Interviewer: The target is a Saganbacteria protein with a Phage-Barnase-EndoU-ColicinE5/D-RelE like nuclease 2 domain: MVKHYKTVFGEKIYLTDDNWRHVVERHPEVETYLSKIEEVLKLPDFVKLSRRDSSVHLYYKFYHEVYKGKYILVVVNNSKKYISTIFITDKIKLGETIWIKK

The starting binder is a nanobody, numbered sequentially along its chain: QVQLQESGGGLEQPGGSLRLSCATSGVIGDINDMGWYRQAPGKQRELVATFDVADFIKYADFVEGRFTISRDNAKNTVYLQMNGLRPEDTAVYYCHAFIFPDSSGRFRDYWGQGTQVTVSS

Predicted structure:
């Protein structure tokens, strides 16, 4: 199955079953937050560009209930419109901020 | 097309060190993540260390600060520095990459052939 999401920029981004399986294998803690992906993409706190590849967008949203307060980060390849990975972090990468919640 | 070749394995004593290398070639397009897995006789292959496209690094709990993953982009090489080796670290160590090829439209796993690490008891 392939899931589709719309971002705060109006872009349509997809998540394949192959990549979801891979994400969960690498980040088992993410499995219970599949339902949060839509919200992180549509209503992020901020979005950054990857310093290595400006086609890679990093969507951050903070959740008080996630491990007593952490970000869910959704990493998007914006040129090919797919979710690269998802994980929970308290670390924010340096990089150009291309969108921020007002 | 994509080729991963490990080296640096061998026989070591407990407490010793080894540095594994993974030379990469033929990578065009998007590396989603890369890292190291290991497989001991009679066990399933397990994650050791990875980094992703956003440069976040993850280590398995059993690493306990003893191993360090790194890369040298100029040499297209990924490393695993293994310190404080223990007999339970004995395994074949595999380099792994998860890549989205341009032409196929699918994610693909790529594995090296593995390098044997043996730590005497």
């Amino acid at each position: 199955m392939v899931k589709h999401y719309k971002t705060v920029f109006g872009e349509k981004i997809y998540l394949t079953d192959d990549n979801w399986r891979h994400v969960v294998e690498r980040h088992p803690e993410v499995e219970t937050y599949l339902s949060k992906i839509e919200e992180v993409l549509k209503l992020p706190d901020f979005v950054k560009l990857s310093r290595r590849d400006s086609s890679v967008h990093l969507y951050y949203k903070f959740y008080h209930e996630v491990y007593k307060g952490k970000y869910i980060l959704v990493v998007v390849n914006n040129s090919k419109k797919y979710i690269s990975t998802i994980f929970i972090t308290d670390k924010i990468k340096l990089g150009e901020t291309i969108w921020i919640k007002k | 097309q994509v080729q991963l070749q490990e080296s640096g394995g061998g026989l070591e004593q407990p407490g010793g060190s080894l540095r594994l290398s993974c030379a990469t070639s033929g990578v065009i397009g998007d590396i989603n993540d890369m890292g190291w897995y290991r497989q001991a006789p009679g066990k399933q292959r397990e994650l050791v260390a990875t980094f992703d496209v956003a440069d976040f690094i993850k280590y398995a709990d059993f690493v306990e600060g003893r191993f360090t993953i790194s890369r040298d982009n100029a040499k297209n090489t990924v490393y695993l520095q293994m310190n404080g080796l223990r007999p339970e670290d004995t395994a074949v160590y595999y380099c792994h990459a998860f890549i989205f090829p341009d032409s196929s439209g699918r994610f693909r796993d790529y594995w090296g052939q593995g390098t044997q690490v043996t730590v005497s008891s």

Where does it sit?

Designer: Across the target's helical residues Asn19, His22 and Arg26 and a strand surface including Leu73, Tyr82 and Phe87, with Arg52, Lys80 and Lys93 in nearby loops. Every structure and change in binding here is computed, not measured. Each round builds on the incumbent, the best design so far.

Interviewer: First come N32G and D33Q in CDR1 and D55G in CDR2. True or false: predicted binding stays about equal?

Designer: False; it is far worse. The incumbent's Asn32 hydrogen-bonds to target Ser84, while its Asp33 and Asp55 form salt bridges with target Arg26 and Arg52. Neither replacement for aspartate is charged, and the variant cannot be placed reliably.

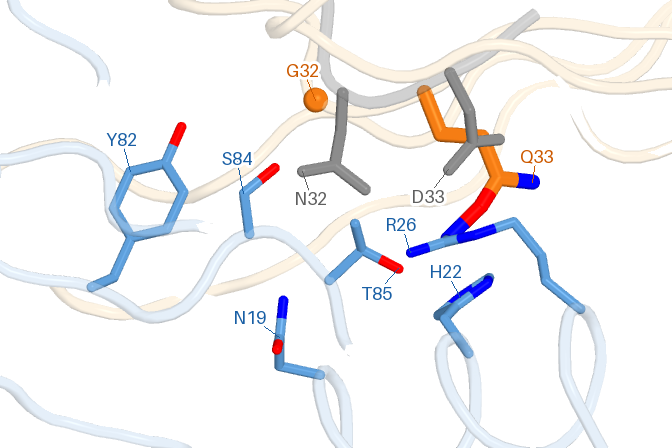
D33Q and N32G near target His22, Arg26 and Ser84, with old side chains gray, new ones orange and target residues blue. Each close-up shows one of several predicted models, with close polar atoms joined by dashes; the text goes by what most predictions agree on, which may be fewer bonds.

Interviewer: With D30L, N32T and D33Y, all in CDR1, is it predicted to hold on as well?

Designer: No, less well, and its placement is uncertain. Binder Asp30 pairs with target Lys80, so again two salt bridges are given up, a plausible cause.

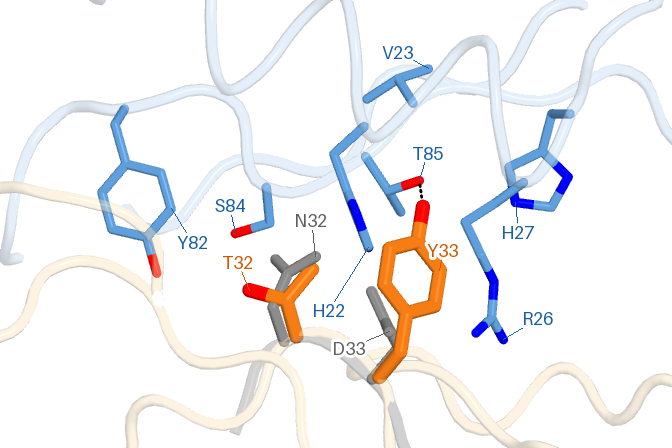
D33Y and N32T near target His22, Arg26 and Ser84.

Interviewer: Is it a worse binder in the model after F98Y and D109K, in CDR3?

Designer: No, far better, and it becomes the incumbent. Binder Tyr98 keeps the ring against target His22 and adds a hydrogen bond to target Asp18. Binder Lys109 grazes Asp18 too, and trading acid for base may suit that acidic neighborhood. Neither mutation can claim the gain alone.

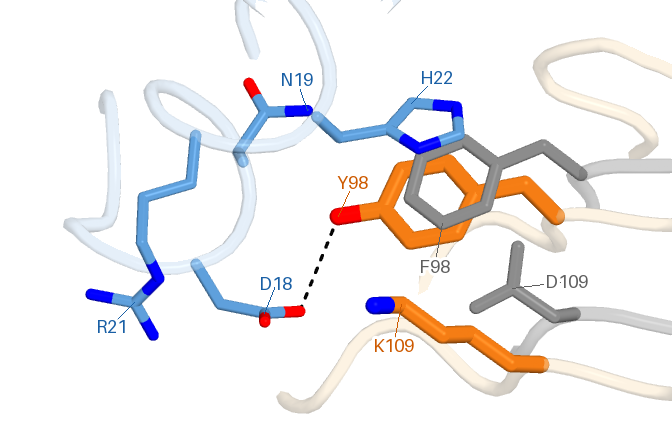
F98Y and D109K near target Asp18 and His22.

Interviewer: Next, N32H and D33L in CDR1, with G105H in CDR3. Predicted binding is about equal: true or false?

Designer: False; far worse, with no dependable arrangement. Binder Gly105 only skims target Tyr82 beforehand. The more obvious suspect is leucine, which cannot reproduce binder Asp33's polar bonds to target His22 and Arg26.

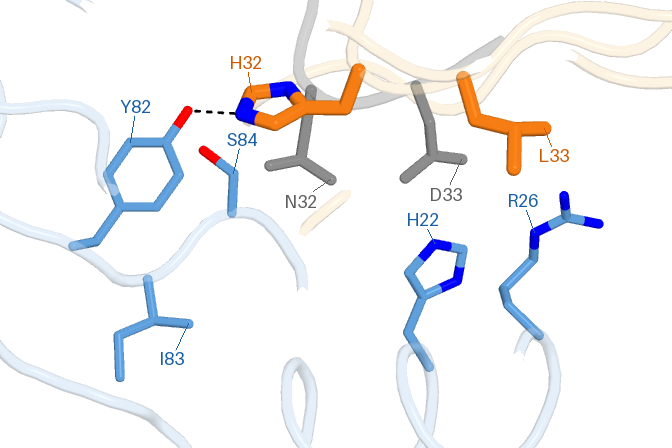
N32H and D33L near target His22, Arg26 and Ser84.

Interviewer: Does the modelled grip survive D52N and I57T in CDR2, plus P101S in CDR3?

Designer: Yes, it improves, so all three carry forward. Binder Asn52 only brushes target Thr85 and Phe87, position 57 stays clear, and Ser101 loses proline's contact with target Tyr82. That hardly explains a gain, although elsewhere binder Tyr37 now hydrogen-bonds to target Arg26 and binder Ala54 meets target Leu58.

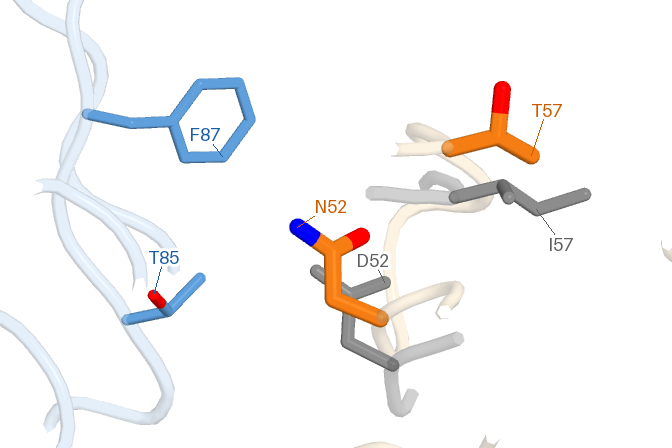
D52N and I57T, shown with target Thr85 and Phe87.

Interviewer: Do Y98F, R106K and K109S, in CDR3, make it a worse binder in the prediction?

Designer: No, about the same, and the incumbent stays. Binder Phe98 still rests on target His22 but lacks tyrosine's hydrogen bond, by now made to target Asn19. Salt bridges from binder Arg106 and Lys109 to target Asp18 and Glu25 also go. These bonds seem dispensable, or offset by small gains in CDR1.

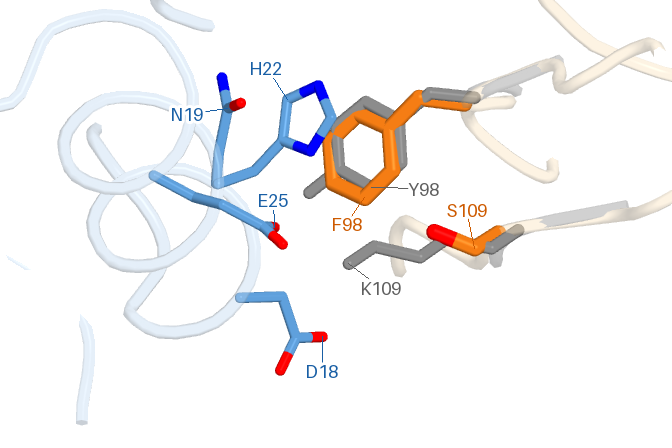
Y98F and K109S near target Asn19, His22 and Glu25.

Interviewer: Now D30P, T50S and Y98M, one per CDR. True or false: predicted binding is about equal?

Designer: False; it is worse. Binder Ser50 gains a hydrogen bond to target Arg26, but Pro30 forfeits aspartate's bonds to target Lys80 and Tyr82. Binder Met98 reaches target His22 without a ring or hydroxyl. The losses apparently outweigh the gain.

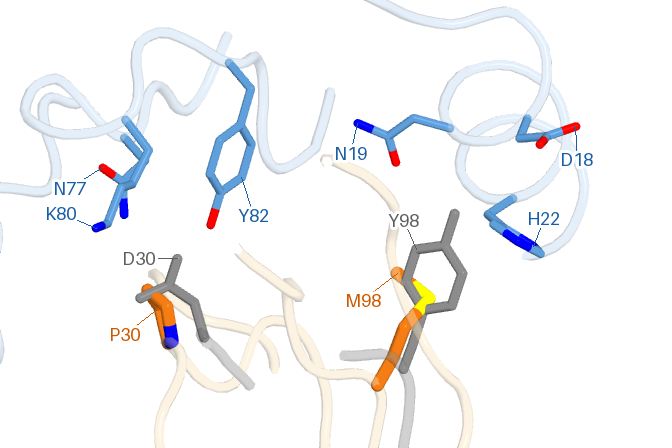
D30P and Y98M near target His22, Lys80 and Tyr82.

Interviewer: With T50K in CDR2, and D102E and F107G in CDR3, is it expected to hold on as well?

Designer: No, far less well. Binder Lys50 puts positive charge beside target Arg26, and Glu102 loses aspartate's salt bridge to target Lys80. Glycine removes the binder's ring from target Asn19 and Tyr82. Each could hurt.

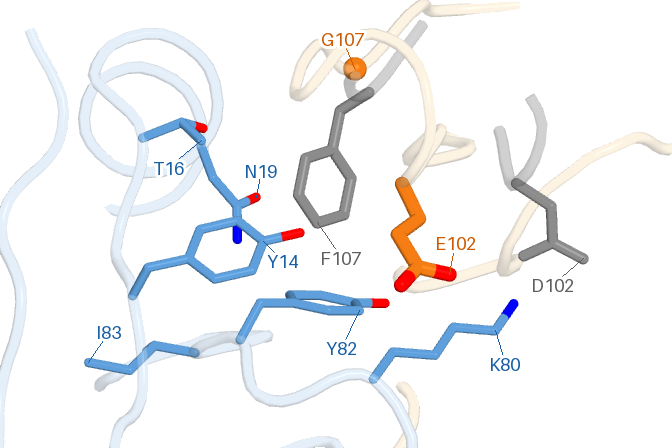
F107G and D102E near target Asn19, Lys80 and Tyr82.

Interviewer: Is predicted binding worse after D30R in CDR1 and F107L in CDR3?

Designer: Yes, far worse. Binder Leu107 preserves phenylalanine's contacts, while Arg30 finds no lasting partner. Reversing the charge that paired with target Lys80 looks the likelier cause.

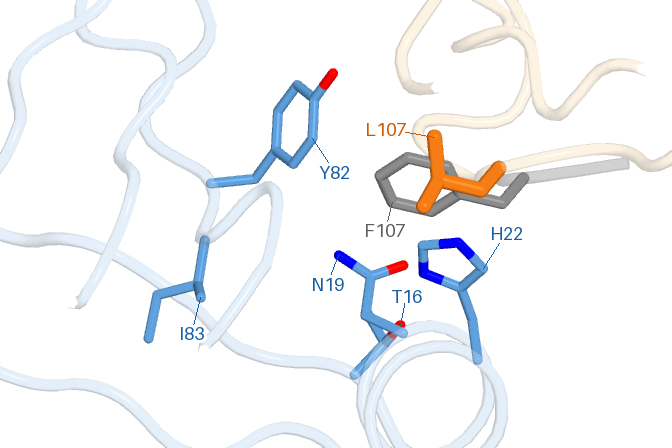
F107L near target Asn19, His22 and Tyr82.

Interviewer: Take N52Y in CDR2, with Y98K and F100Y in CDR3. Predicted binding is about equal: true or false?

Designer: False; far worse. Binder Tyr52 reaches target Arg26, His27 and Phe87, and binder Tyr100 adds a hydrogen bond to target Tyr14. But binder Lys98 drops the bond to target Asn19, and binder Asp33 loses its bond to target His22. New contacts need not mean a better fit.

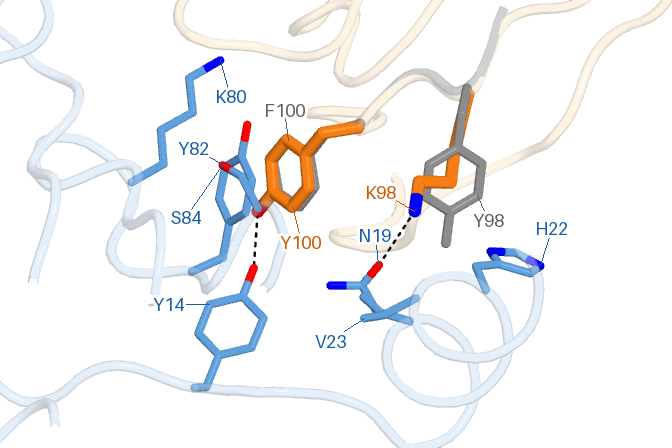
Y98K and F100Y near target Tyr14, Asn19 and His22.

Interviewer: Does it hold on as well in the model with N32L, K58W and R106K, one per CDR?

Designer: Yes, even better, making it the incumbent. Binder Leu32 trades a hydrogen bond to target Ser84's backbone for packing against Tyr82 and Ser84. Binder Trp58 gives up a bond to target Arg26's backbone and lies against His27 and Phe87. Covering those rings probably helps, despite binder Lys106 losing the salt bridge to target Asp18.

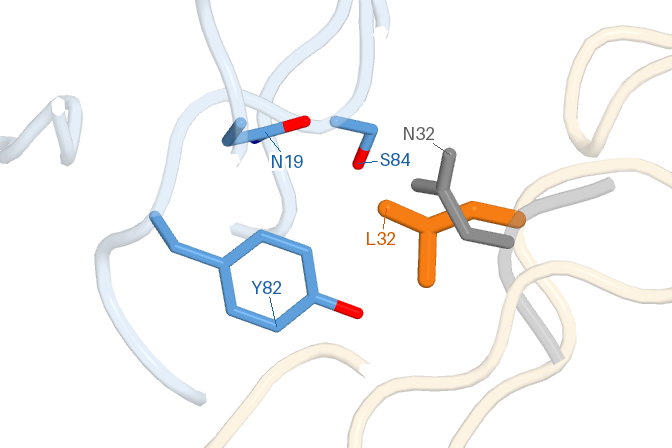
N32L near target Tyr82 and Ser84.

Interviewer: Is it predicted to be a worse binder after V53I and D55S in CDR2, and Y98H in CDR3?

Designer: Yes, by a wide margin. Binder Ile53 fits against target Val56, and binder His98 hydrogen-bonds to target His22 instead of Asn19. Binder Ser55 keeps the backbone bond to target Lys93 but loses the salt bridge to Arg52, which may be costly.

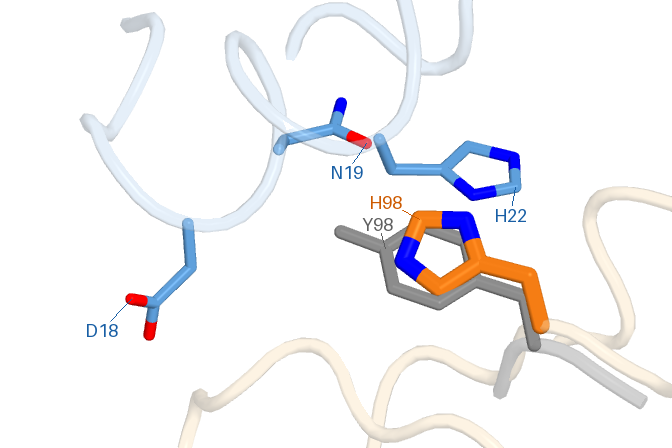
Y98H near target Asn19 and His22.

Interviewer: Next, G29H and D33S in CDR1, with Y98V in CDR3. True or false: modelled binding is about equal?

Designer: False; far worse, with no trustworthy placement. Binder Gly29 is marginal to the interface, but Asp33 and Tyr98 both engage target His22. Shrinking both may undo the hold on that helix.

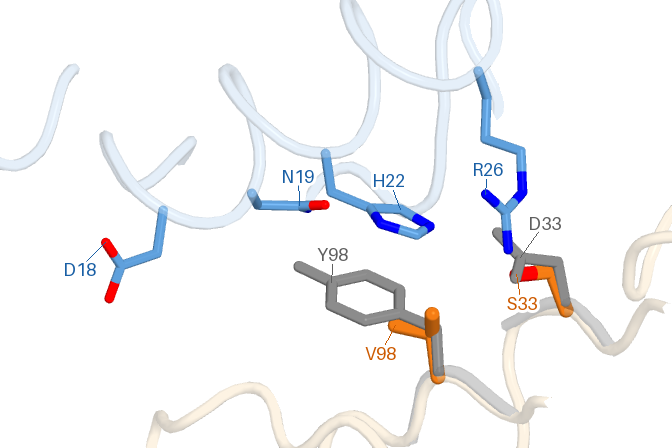
Y98V and D33S laid onto the incumbent's pose, near target Asn19, His22 and Arg26.

Interviewer: Is it expected to hold on as well with D33L in CDR1, and F100T and D102E in CDR3?

Designer: No, far less well, and where it sits is unclear. The binder loses its acid opposite target Arg26 and its ring against target Lys80 and Tyr82, while the acid facing Lys80 lengthens. The effects cannot be separated.

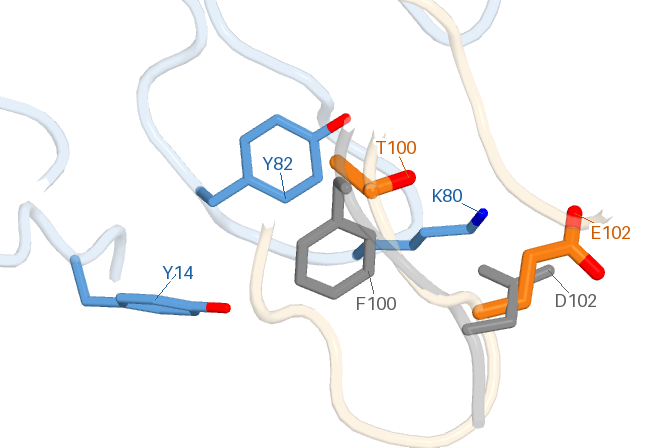
F100T and D102E laid onto the incumbent's pose, near target Lys80 and Tyr82.

Interviewer: Do D33S, A54I and Y98F, one per CDR, worsen predicted binding?

Designer: Yes, it is worse. Binder Ile54 keeps alanine's contacts with target Leu58 and Val75 and adds Phe87. Binder Ser33 hydrogen-bonds to target His22 and Arg26 but cannot form a salt bridge. Since Y98F was tolerated in an earlier combination, I suspect the missing charge, though isoleucine is not cleared.

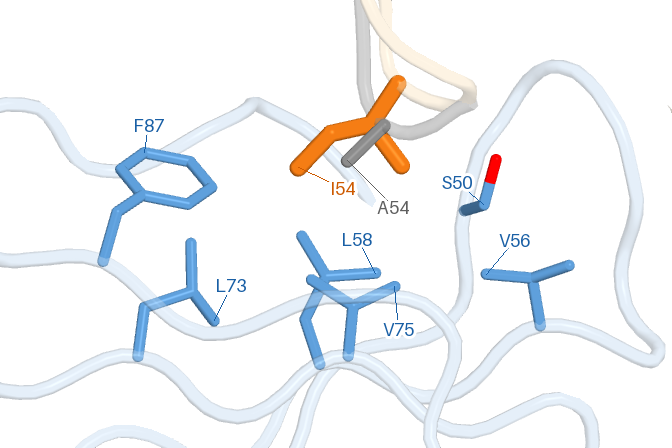
A54I near target Leu58, Val75 and Phe87.

Interviewer: Consider D30P in CDR1, with N52D and V53I in CDR2. Predicted binding is about equal: true or false?

Designer: False; far worse. Binder Asp52 and Ile53 sit more snugly against target Thr85 and Val56, respectively. Binder Pro30 touches target Lys80 but makes neither the salt bridge nor the hydrogen bond to Tyr82, probably an expensive exchange.

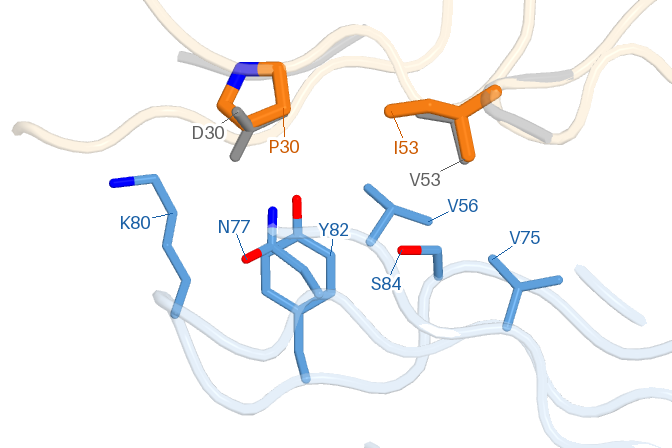
V53I and D30P near target Val56, Lys80 and Tyr82.

Interviewer: Does the predicted hold survive D30E in CDR1, with Y98V and D102Y in CDR3?

Designer: No, it weakens greatly. Binder Glu30 hydrogen-bonds to target Asn77, Tyr82 and Ser84, but leaves Lys80 and approaches the target's negative Asp53, so length seems to matter alongside charge. Binder Tyr102 gives up the other salt bridge to target Lys80, and binder Val98 loses target Asn19.

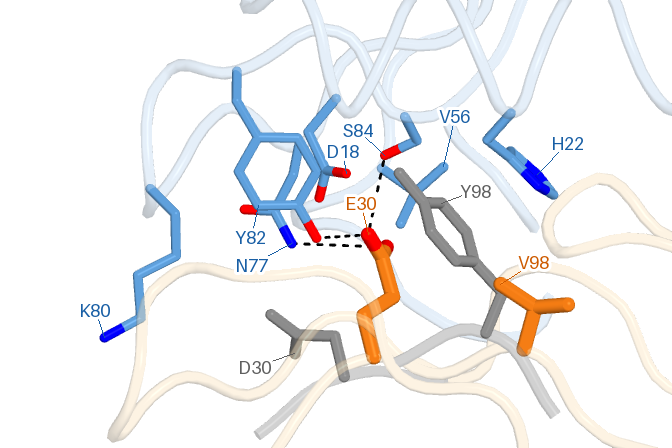
D30E and Y98V near target His22, Asn77, Lys80 and Tyr82.

Interviewer: Is it a worse binder in the model after D33G in CDR1, with Y98E and F107L in CDR3?

Designer: Yes, far worse, and it cannot be positioned with confidence. The binder's acid facing target Arg26 disappears, along with its rings against target Asn19, His22 and Tyr82, plausibly stripping its hold on the helix.

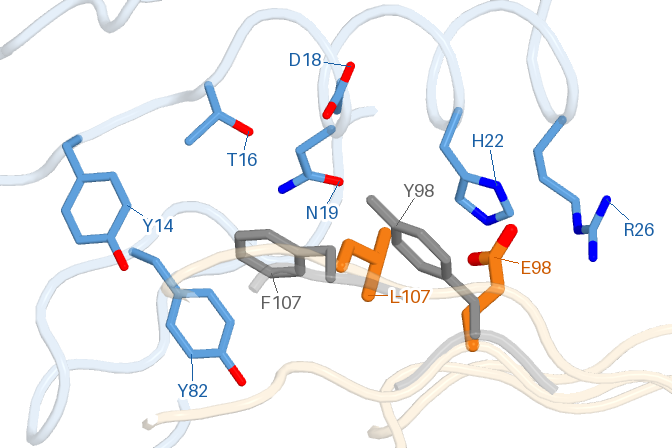
Y98E and F107L laid onto the incumbent's pose, near target Asn19, His22 and Tyr82.

Interviewer: Which design comes out best?

Designer: The one carrying N32L, D52N, I57T, K58W, F98Y, P101S, R106K and D109K. It is predicted to bind far better than the start, with a confidently modelled interface: QVQLQESGGGLEQPGGSLRLSCATSGVIGDILDMGWYRQAPGKQRELVATFNVADFTWYADFVEGRFTISRDNAKNTVYLQMNGLRPEDTAVYYCHAYIFSDSSGKFRKYWGQGTQVTVSS

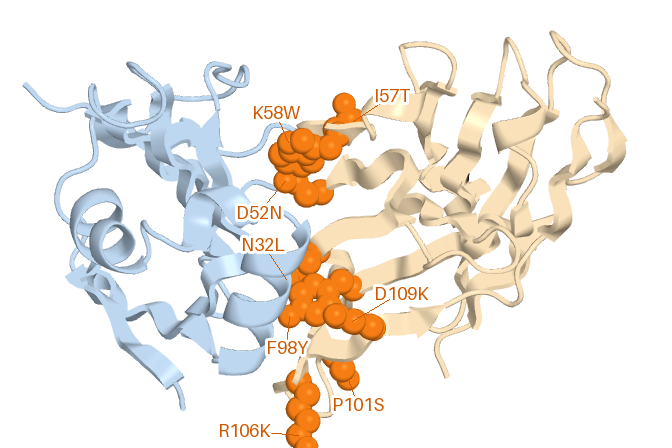
The final complex, target pale blue and binder pale orange, with side chains that differ from the start as orange spheres.

Interviewer: What does this target want from a binder?

Designer: The predictions favor aspartates facing its positive residues: binder Asp33 for target Arg26, Asp30 and Asp102 for Lys80, and Asp55 for Arg52. Every variant replacing one of these fares worse, though always alongside other mutations.

They also favor rings and nonpolar side chains over the surface between. Binder Leu32, Phe100 and Phe107 surround target Tyr82; binder Phe56 and Trp58 cover target Phe87; and binder Tyr98 lies against target Asn19 and His22, where phenylalanine also seems tolerable. Binder positions 106 and 109 look more forgiving.

They argue against neutralizing, reversing or lengthening those aspartates, placing positive charge beside target Arg26, and giving up the six-membered rings at binder positions 98, 100 and 107.